# Fitting a minibinder to a strand edge and its neighbouring helix

This site on ribose-phosphate pyrophosphokinase from Blastopirellula retiformator posed two chemical problems at once. A strand edge offered backbone groups that needed precisely aligned hydrogen-bond partners, while the helix beside it mixed greasy side chains with polar and charged ones.

Target sequence: MRSGQSGKAKYAYFKNLDYGEVSEIERFIQTYQQRVIIDLNSNIEKYFGEELDSCMALDYGHSTPGTRTETGQLEYEAKYQGNDEASESLAKMLARAAFEIPFRAHSTVTRCITYIPPTEDKDFHLPRDLAHEMRSQISNPFFKEDVVDATLTIDKESLKNASLEAKVEIWQEIVEADAVELKQDVNGKLVYVVDDLYQSGVTMWSYAKYLKKQGAHAVFGLPCVKSLRDSDNQ

Starting 77-residue minibinder: SLREIAAKLLGRLQRIPDLSIQSVEIEENKVKIRLLARPKNSPADSIVDIELTQNKNDETGSEEIDALIKIEDVKRQ

Modelled complex:
Amino acid sequence: MRSGQSGKAKYAYFKNLDYGEVSEIERFIQTYQQRVIIDLNSNIEKYFGEELDSCMALDYGHSTPGTRTETGQLEYEAKYQGNDEASESLAKMLARAAFEIPFRAHSTVTRCITYIPPTEDKDFHLPRDLAHEMRSQISNPFFKEDVVDATLTIDKESLKNASLEAKVEIWQEIVEADAVELKQDVNGKLVYVVDDLYQSGVTMWSYAKYLKKQGAHAVFGLPCVKSLRDSDNQ
Amino acid sequence: SLREIAAKLLGRLQRIPDLSIQSVEIEENKVKIRLLARPKNSPADSIVDIELTQNKNDETGSEEIDALIKIEDVKRQ
Repeated sequence: MRSGQSGKAKYAYFKNLDYGEVSEIERFIQTYQQRVIIDLNSNIEKYFGEELDSCMALDYGHSTPGTRTETGQLEYEAKYQGNDEASESLAKMLARAAFEIPFRAHSTVTRCITYIPPTEDKDFHLPRDLAHEMRSQISNPFFKEDVVDATLTIDKESLKNASLEAKVEIWQEIVEADAVELKQDVNGKLVYVVDDLYQSGVTMWSYAKYLKKQGAHAVFGLPCVKSLRDSDNQ
Repeated sequence: SLREIAAKLLGRLQRIPDLSIQSVEIEENKVKIRLLARPKNSPADSIVDIELTQNKNDETGSEEIDALIKIEDVKRQ
């Protein structure tokens, strides 16, 4: 089986399929039905191009307004209730999802995990905790390194409540000023970026732009959930 | 054979919840299957296209079947 992604489409190709491989087609379909492949949407496409090579959420956060998916409930419990079991479950799903990304990349290139840097000066940052737990659950020899810890080196309090355009401007300043401190080098690596929620994509695409500026070979987004709306507010 | 693989695949796919067969097109050396996935707790549908293609290996005379699967998310109407 060979697999890949093109835009919103996921592909699997089986050359000389035998009768026993039919169950692998079924498994591919079941796995990729639940995942959310996220493409560059029209409201931010004028700011970005190819910085993010693939982005796949575990699920939507909500099935309808007011109703959480199972994954969305885990994200809520991990983020707002400090539920360690929910965090561990999400991290297991992220660890599995890292090998499910439909991207044509070199299997021999070193892989590393990072996360969207915290925008608040707090000890708790769910994406960081998830990235470290995810890394601990991966024994694949291509993930040789510890999580690439990241912090913002400038005041970013305004990012949390900013409009889409304001977020773009602030992140452009962050990228131009190299205002991210990475604890390890990302040059030449496949970089997996953990986040808890994907809304408009400004943050994920901006961080990917920074990582590409630092020489990342490819950048993959792994948010736990995608919001129903593409706006960054609420 | 192409028919046996197609029949087995359809039989397994029919059992998946929220997945319905939209069409099956049978040609001499090709079977095209389209399915609609409507997960109950998801805001989006998916279109699943499967193309099974039978080819002959001229050197061995054996029948070879290739499969291409495409999944694309679509907005619910």

Every structure and outcome here was computed, and none was measured in an assay.

At the start, the binder's fourth strand paired with the target's backbone between K10 and L17, while its first helix lay against target V22, I25, E26 and I29. Each design added two swaps to the incumbent, the best design so far, and was compared with it.

## Design 1: E64S and I69R

The predicted effect of E64S and I69R on binding was strongly negative. Binder E64 had rested on target N16, while I69 paired with target A12 and nestled among F14, I25, F28 and I29. The variant could not be placed reliably. Burying arginine's charge in that greasy patch was the likeliest problem, though neither swap was tested alone.

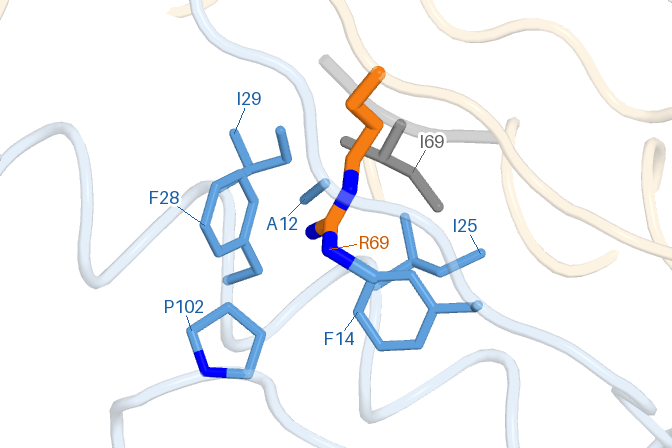
I69R beside target A12, F14, I25, F28 and I29, with the old side chain gray, the new one orange and the target's residues blue. Here and below, any dashes link polar atoms that lie close in one sampled model; some don't hold up in repeat predictions, and the text doesn't count them.

## Design 2: L68V and I71L

After L68V and I71L, the binder was predicted to bind about as before. Valine kept position 68 against target Y13. Leucine at 71 preserved the backbone hydrogen bond to target K10 but shifted its packing from K10, F28 and I29 to Y32. Trading one hydrophobic contact for another apparently came out even, and the incumbent stayed.

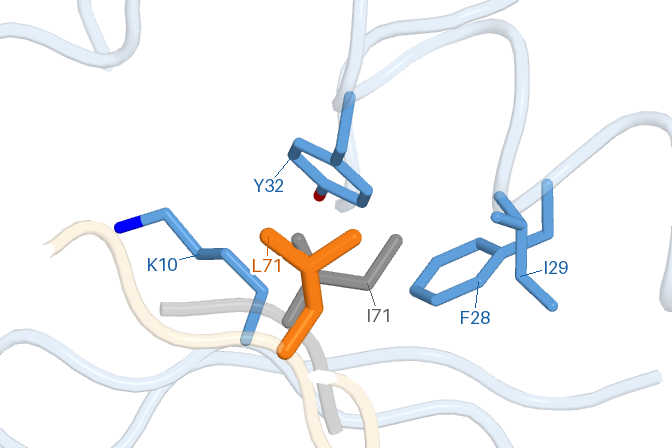
I71L with target K10, F28, I29 and Y32.

## Design 3: E4Y and L13A

The modelled interaction between the target and the E4Y/L13A variant suffered. On the first helix, the new tyrosine leaned on target Y19, which glutamate had only grazed, but alanine lost leucine's contact with target I29. Binder K8 also lost its hydrogen bond to target Y19, and I69 left target I29. Shrinking L13 may have unsettled the helix, although the tyrosine could also have displaced K8.

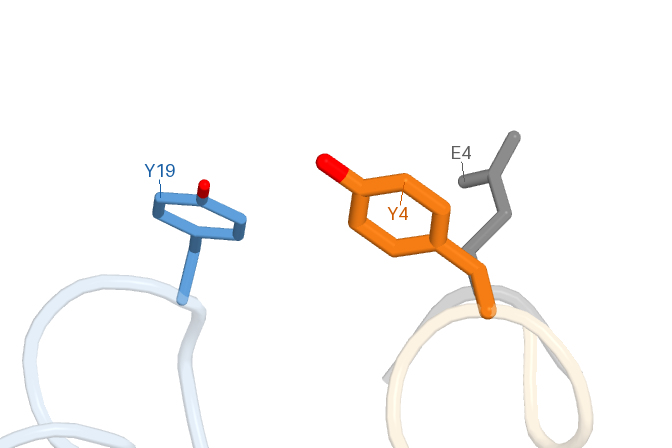
E4Y next to target Y19.

## Design 4: I65T and I71L

For I65T with I71L, the computed binding outlook was neutral. Threonine kept the fourth strand's hydrogen bonds to target N16 and L17, plausibly because they used only backbone atoms and both side chains suit a strand. Binder L71 again moved onto target Y32. Neither swap was kept.

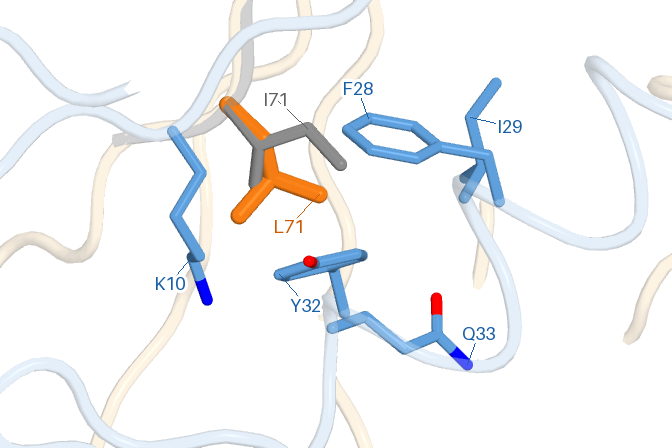
I71L among target K10, F28, I29, Y32 and Q33.

## Design 5: L68E and K70R

With L68E and K70R, the predicted association seemed to hold. Glutamate gave up most of leucine's contact with target Y13, while arginine stayed on target A9 and added packing and a hydrogen bond to Y11. These fourth-strand changes may have cancelled, or each may have mattered little. The incumbent remained.

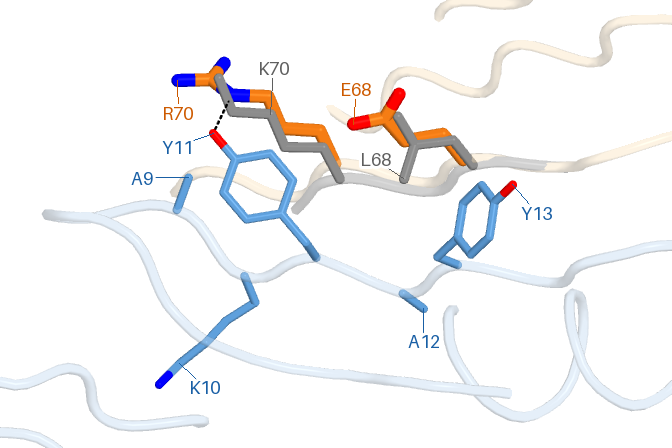
K70R and L68E along target A9 through Y13.

## Design 6: K8Y and L9H

K8Y and L9H had a strongly negative effect on predicted binding. On the first helix, K8 had hydrogen-bonded to the backbone of target Y19, and L9 had covered target V22 and I25. No dependable arrangement emerged afterwards. Losing lysine's flexible donor, putting polar histidine on a greasy surface, or both could have been responsible.

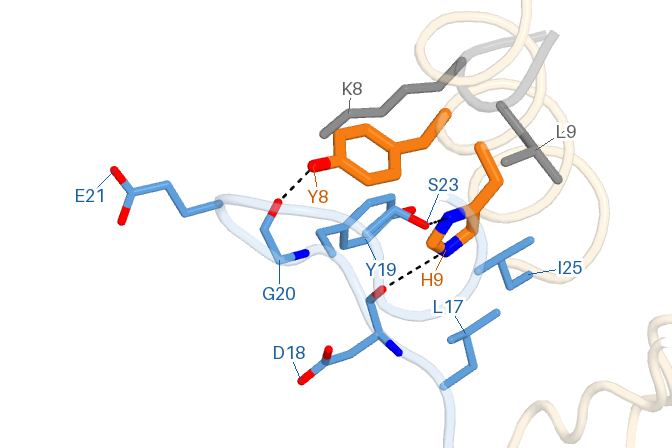
L9H and K8Y near target L17, Y19, S23 and I25.

## Design 7: I5L and A67F

After I5L and A67F, the binder was expected to bind more loosely. Helix residue I5 had only brushed target L17, Y19 and V22, whereas strand residue A67 had paired with target F14 and sat against it. Phenylalanine may have been too bulky there, but the variant's placement was too uncertain to tell.

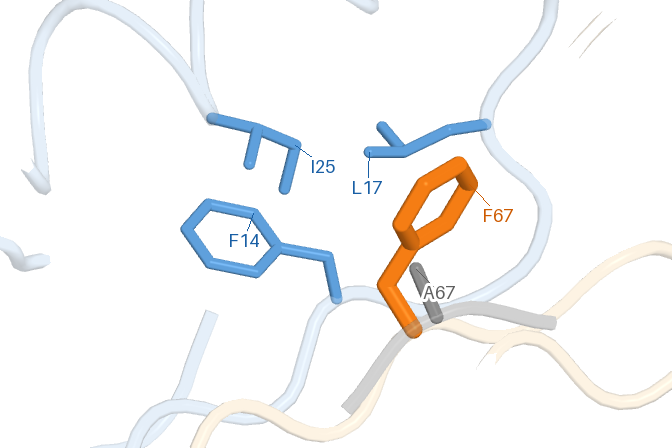
A67F with target F14, L17 and I25.

## Design 8: L9G and E72P

The target's predicted interaction with the L9G/E72P variant weakened. The complex was poorly defined, leaving only general chemistry as a guide. Glycine removed the side chain that had covered target V22 and I25, and it tends to loosen helices. Proline may have distorted the fourth strand where E72 had met target K8 and A9.

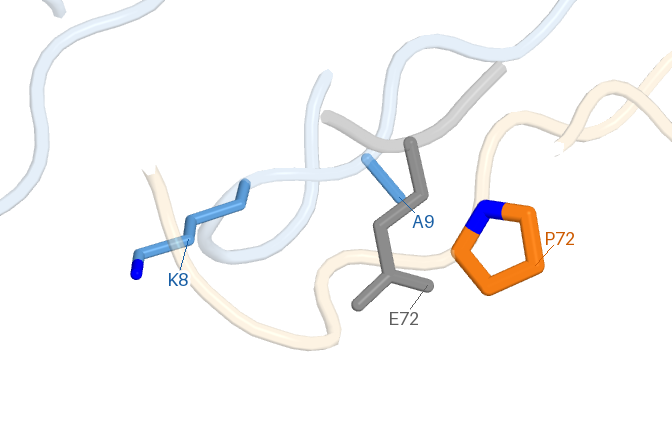
E72P, laid onto the earlier design's pose, beside target K8 and A9.

## Design 9: D66V and I69L

The computed binding outlook for D66V with I69L was positive. Valine stayed against target Y13 and K15 but gave up aspartate's hydrogen bonds to Y13 and N16. Leucine retained all of isoleucine's partners, perhaps fitting that hydrophobic patch more comfortably. Elsewhere, binder D18 and P39 reached target Q33, and binder L19 replaced L13 on target I29. Neither swap could claim the credit alone, and both entered the new incumbent.

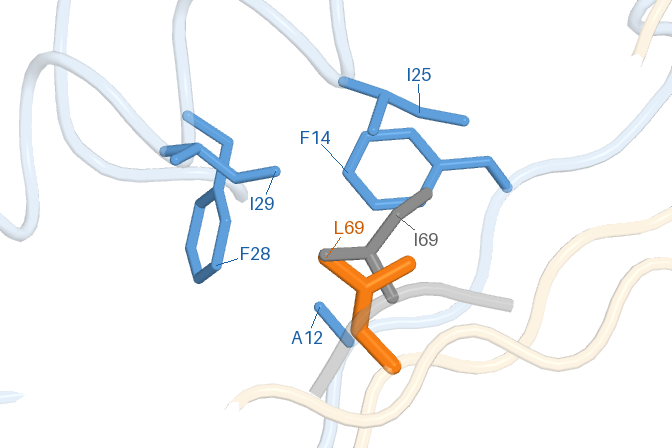
I69L among target A12, F14, I25, F28 and I29.

## Design 10: E64D and I71P

With E64D and I71P, the modelled association seemed to deteriorate. Either acid at position 64 hardly met the target. Proline still touched target F28 and Y32, but the backbone hydrogen bond to K10 vanished, and binder K70 and E72 left target A9. Proline has no amide hydrogen to donate, so it probably frayed this end of the pairing.

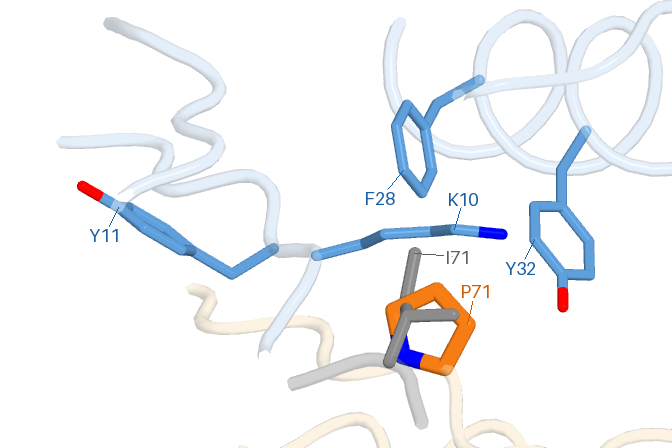
I71P with target K10, Y11, F28 and Y32.

## Design 11: R12E and I16T

The predicted effect of R12E and I16T on binding was severely negative. Helix residue R12 had formed a salt bridge with target E26, whereas glutamate hydrogen-bonded to target S23. In the following loop, threonine exchanged isoleucine's packing on target Q30 for a hydrogen bond to E26. The new bonds apparently could not offset the losses, with charge reversal beside an acidic residue the leading suspect.

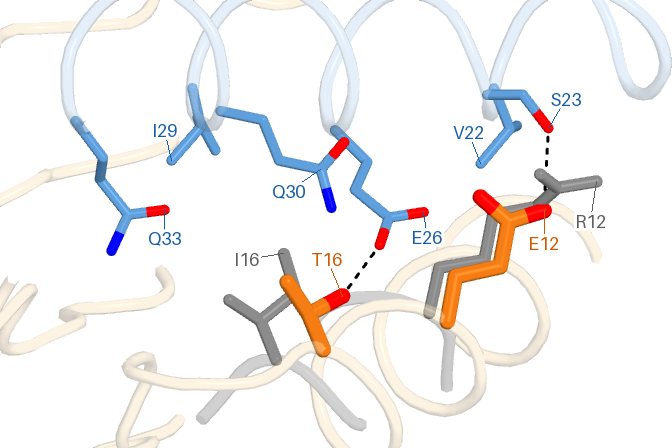
R12E and I16T facing target S23, E26, I29 and Q30.

## Design 12: S46G and V66D

After S46G and V66D, the binder was predicted to bind tighter. Restoring aspartate recovered the hydrogen bonds to target Y13 and the N16 backbone. On the third strand, G46 grazed target Y32, whereas serine had made no lasting contact. Binder A37 and V48 gained target Y32 and I29 respectively, although L69 lost target F14 and I25. Glycine may have let the sheet settle closer, but its share could not be separated from aspartate's. This became the incumbent.

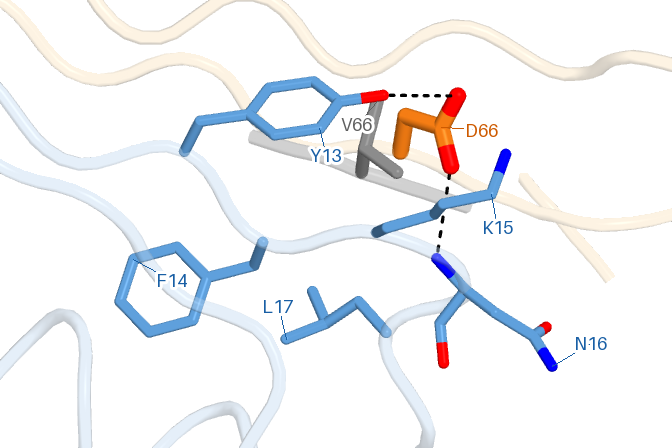
V66D beside target Y13 through L17.

## Design 13: L13I and G46R

The computed interaction between the target and the L13I/G46R variant suffered badly. Isoleucine made fuller contact with target I29, and arginine lay across target Y32 and Q33, hydrogen-bonding to their backbones and that of R35. Meanwhile, binder A37 and P39 lost target Y32, and D18 lost its bond to target Q33. Arginine may have crowded out its neighbours, though the contacts did not readily explain so large a drop.

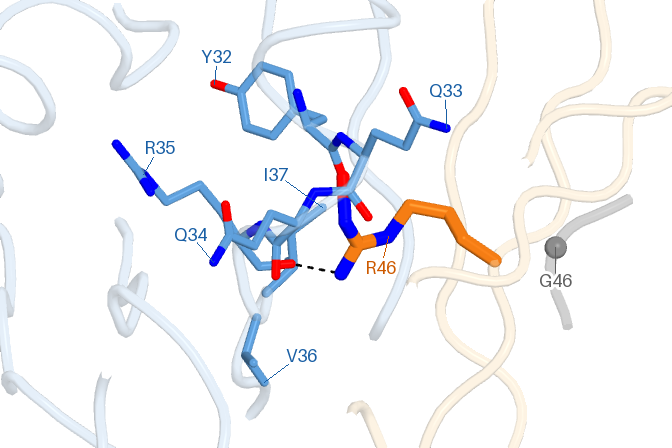
G46R alongside target Y32 through I37.

## Design 14: L9K and A37G

For L9K with A37G, the predicted binding outlook was much worse. No trustworthy complex emerged. Lysine put a charge where leucine had covered target V22 and I25, and glycine removed the second strand's methyl group from target Y32. Every replacement of binder L9 had now accompanied a loss, suggesting a need for hydrophobic bulk, though each came with another swap.

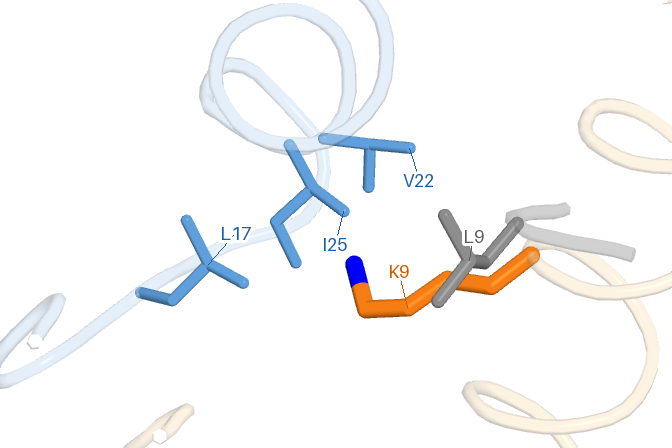
L9K near target L17, V22 and I25.

## Design 15: V48R and A67N

With V48R and A67N, the predicted association deteriorated sharply. Third-strand V48 had touched target I29, and A67 had fitted against target F14. The variant's position was unresolved, but both swaps brought larger, polar groups to nonpolar contacts, where shedding water was probably costly.

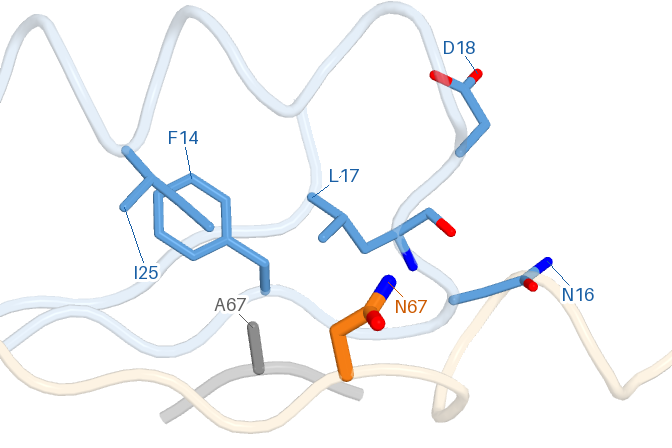
A67N, laid onto the earlier design's pose, with target F14, N16, L17 and I25.

## Design 16: A44Y and I65V

The effect of A44Y and I65V on predicted binding was positive. On the third strand, tyrosine lightly touched target Y60, where the incumbent's alanine had no consistent partner. Valine, β-branched like isoleucine, preserved the backbone bonds to target N16 and L17. These small contact changes did not explain the gain. Both swaps were carried forward.

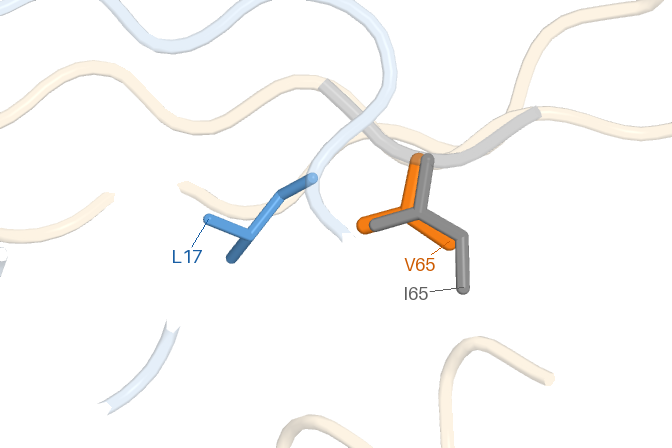
I65V next to target L17.

## Design 17: E4I and D66S

After E4I and D66S, the binder was expected to bind much as before. Isoleucine lost glutamate's faint contact with target Y19. Serine stayed on target Y13 but dropped aspartate's hydrogen bonds, and binder K8 lost its bond to target Y19. Those bonds therefore looked dispensable in this setting. The incumbent stayed.

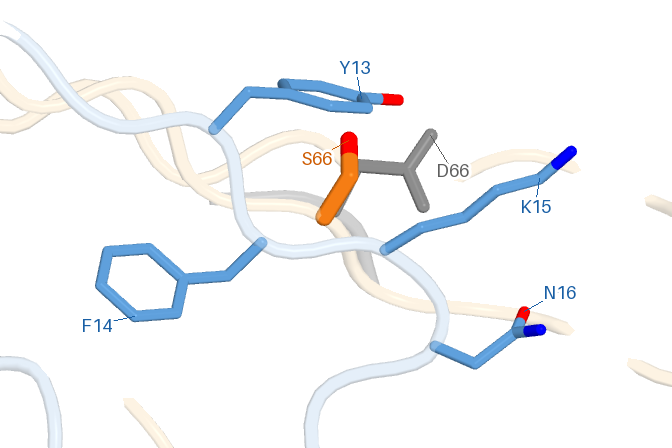
D66S with target Y13, F14, K15 and N16.

## The final design and what this target wanted

Design 16 was the overall best, with predicted binding far better than the start. It carried A44Y, S46G, I65V and I69L, with position 66 back at its original aspartate.

Final sequence: SLREIAAKLLGRLQRIPDLSIQSVEIEENKVKIRLLARPKNSPYDGIVDIELTQNKNDETGSEEVDALLKIEDVKRQ

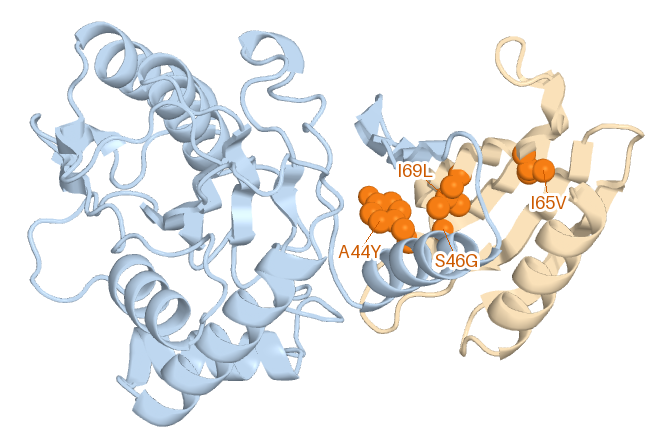
The final complex, with the target pale blue, the binder pale orange and the side chains that differ from the start as orange spheres.

The predictions favored an unbroken strand pairing through binder positions 65, 67, 69 and 71. That meant a β-branched residue at 65, small alanine at 67 against target F14, and aliphatic side chains at 69 and 71 facing the target helix. Around this strand, they favored hydrophobic binder L9 and V48, a positive charge at 12 opposite target E26, and little bulk at 46 near target Y32. Binder positions 66, 68 and 70 were more forgiving.

They disfavored charged or polar groups on the greasy patch, larger residues at 67, arginine at 46, an acid at 12 and proline in the pairing strand. Because swaps came in pairs, these preferences remained inferences, but a close nonpolar fit and intact backbone pairing appeared to count for more than extra side-chain hydrogen bonds.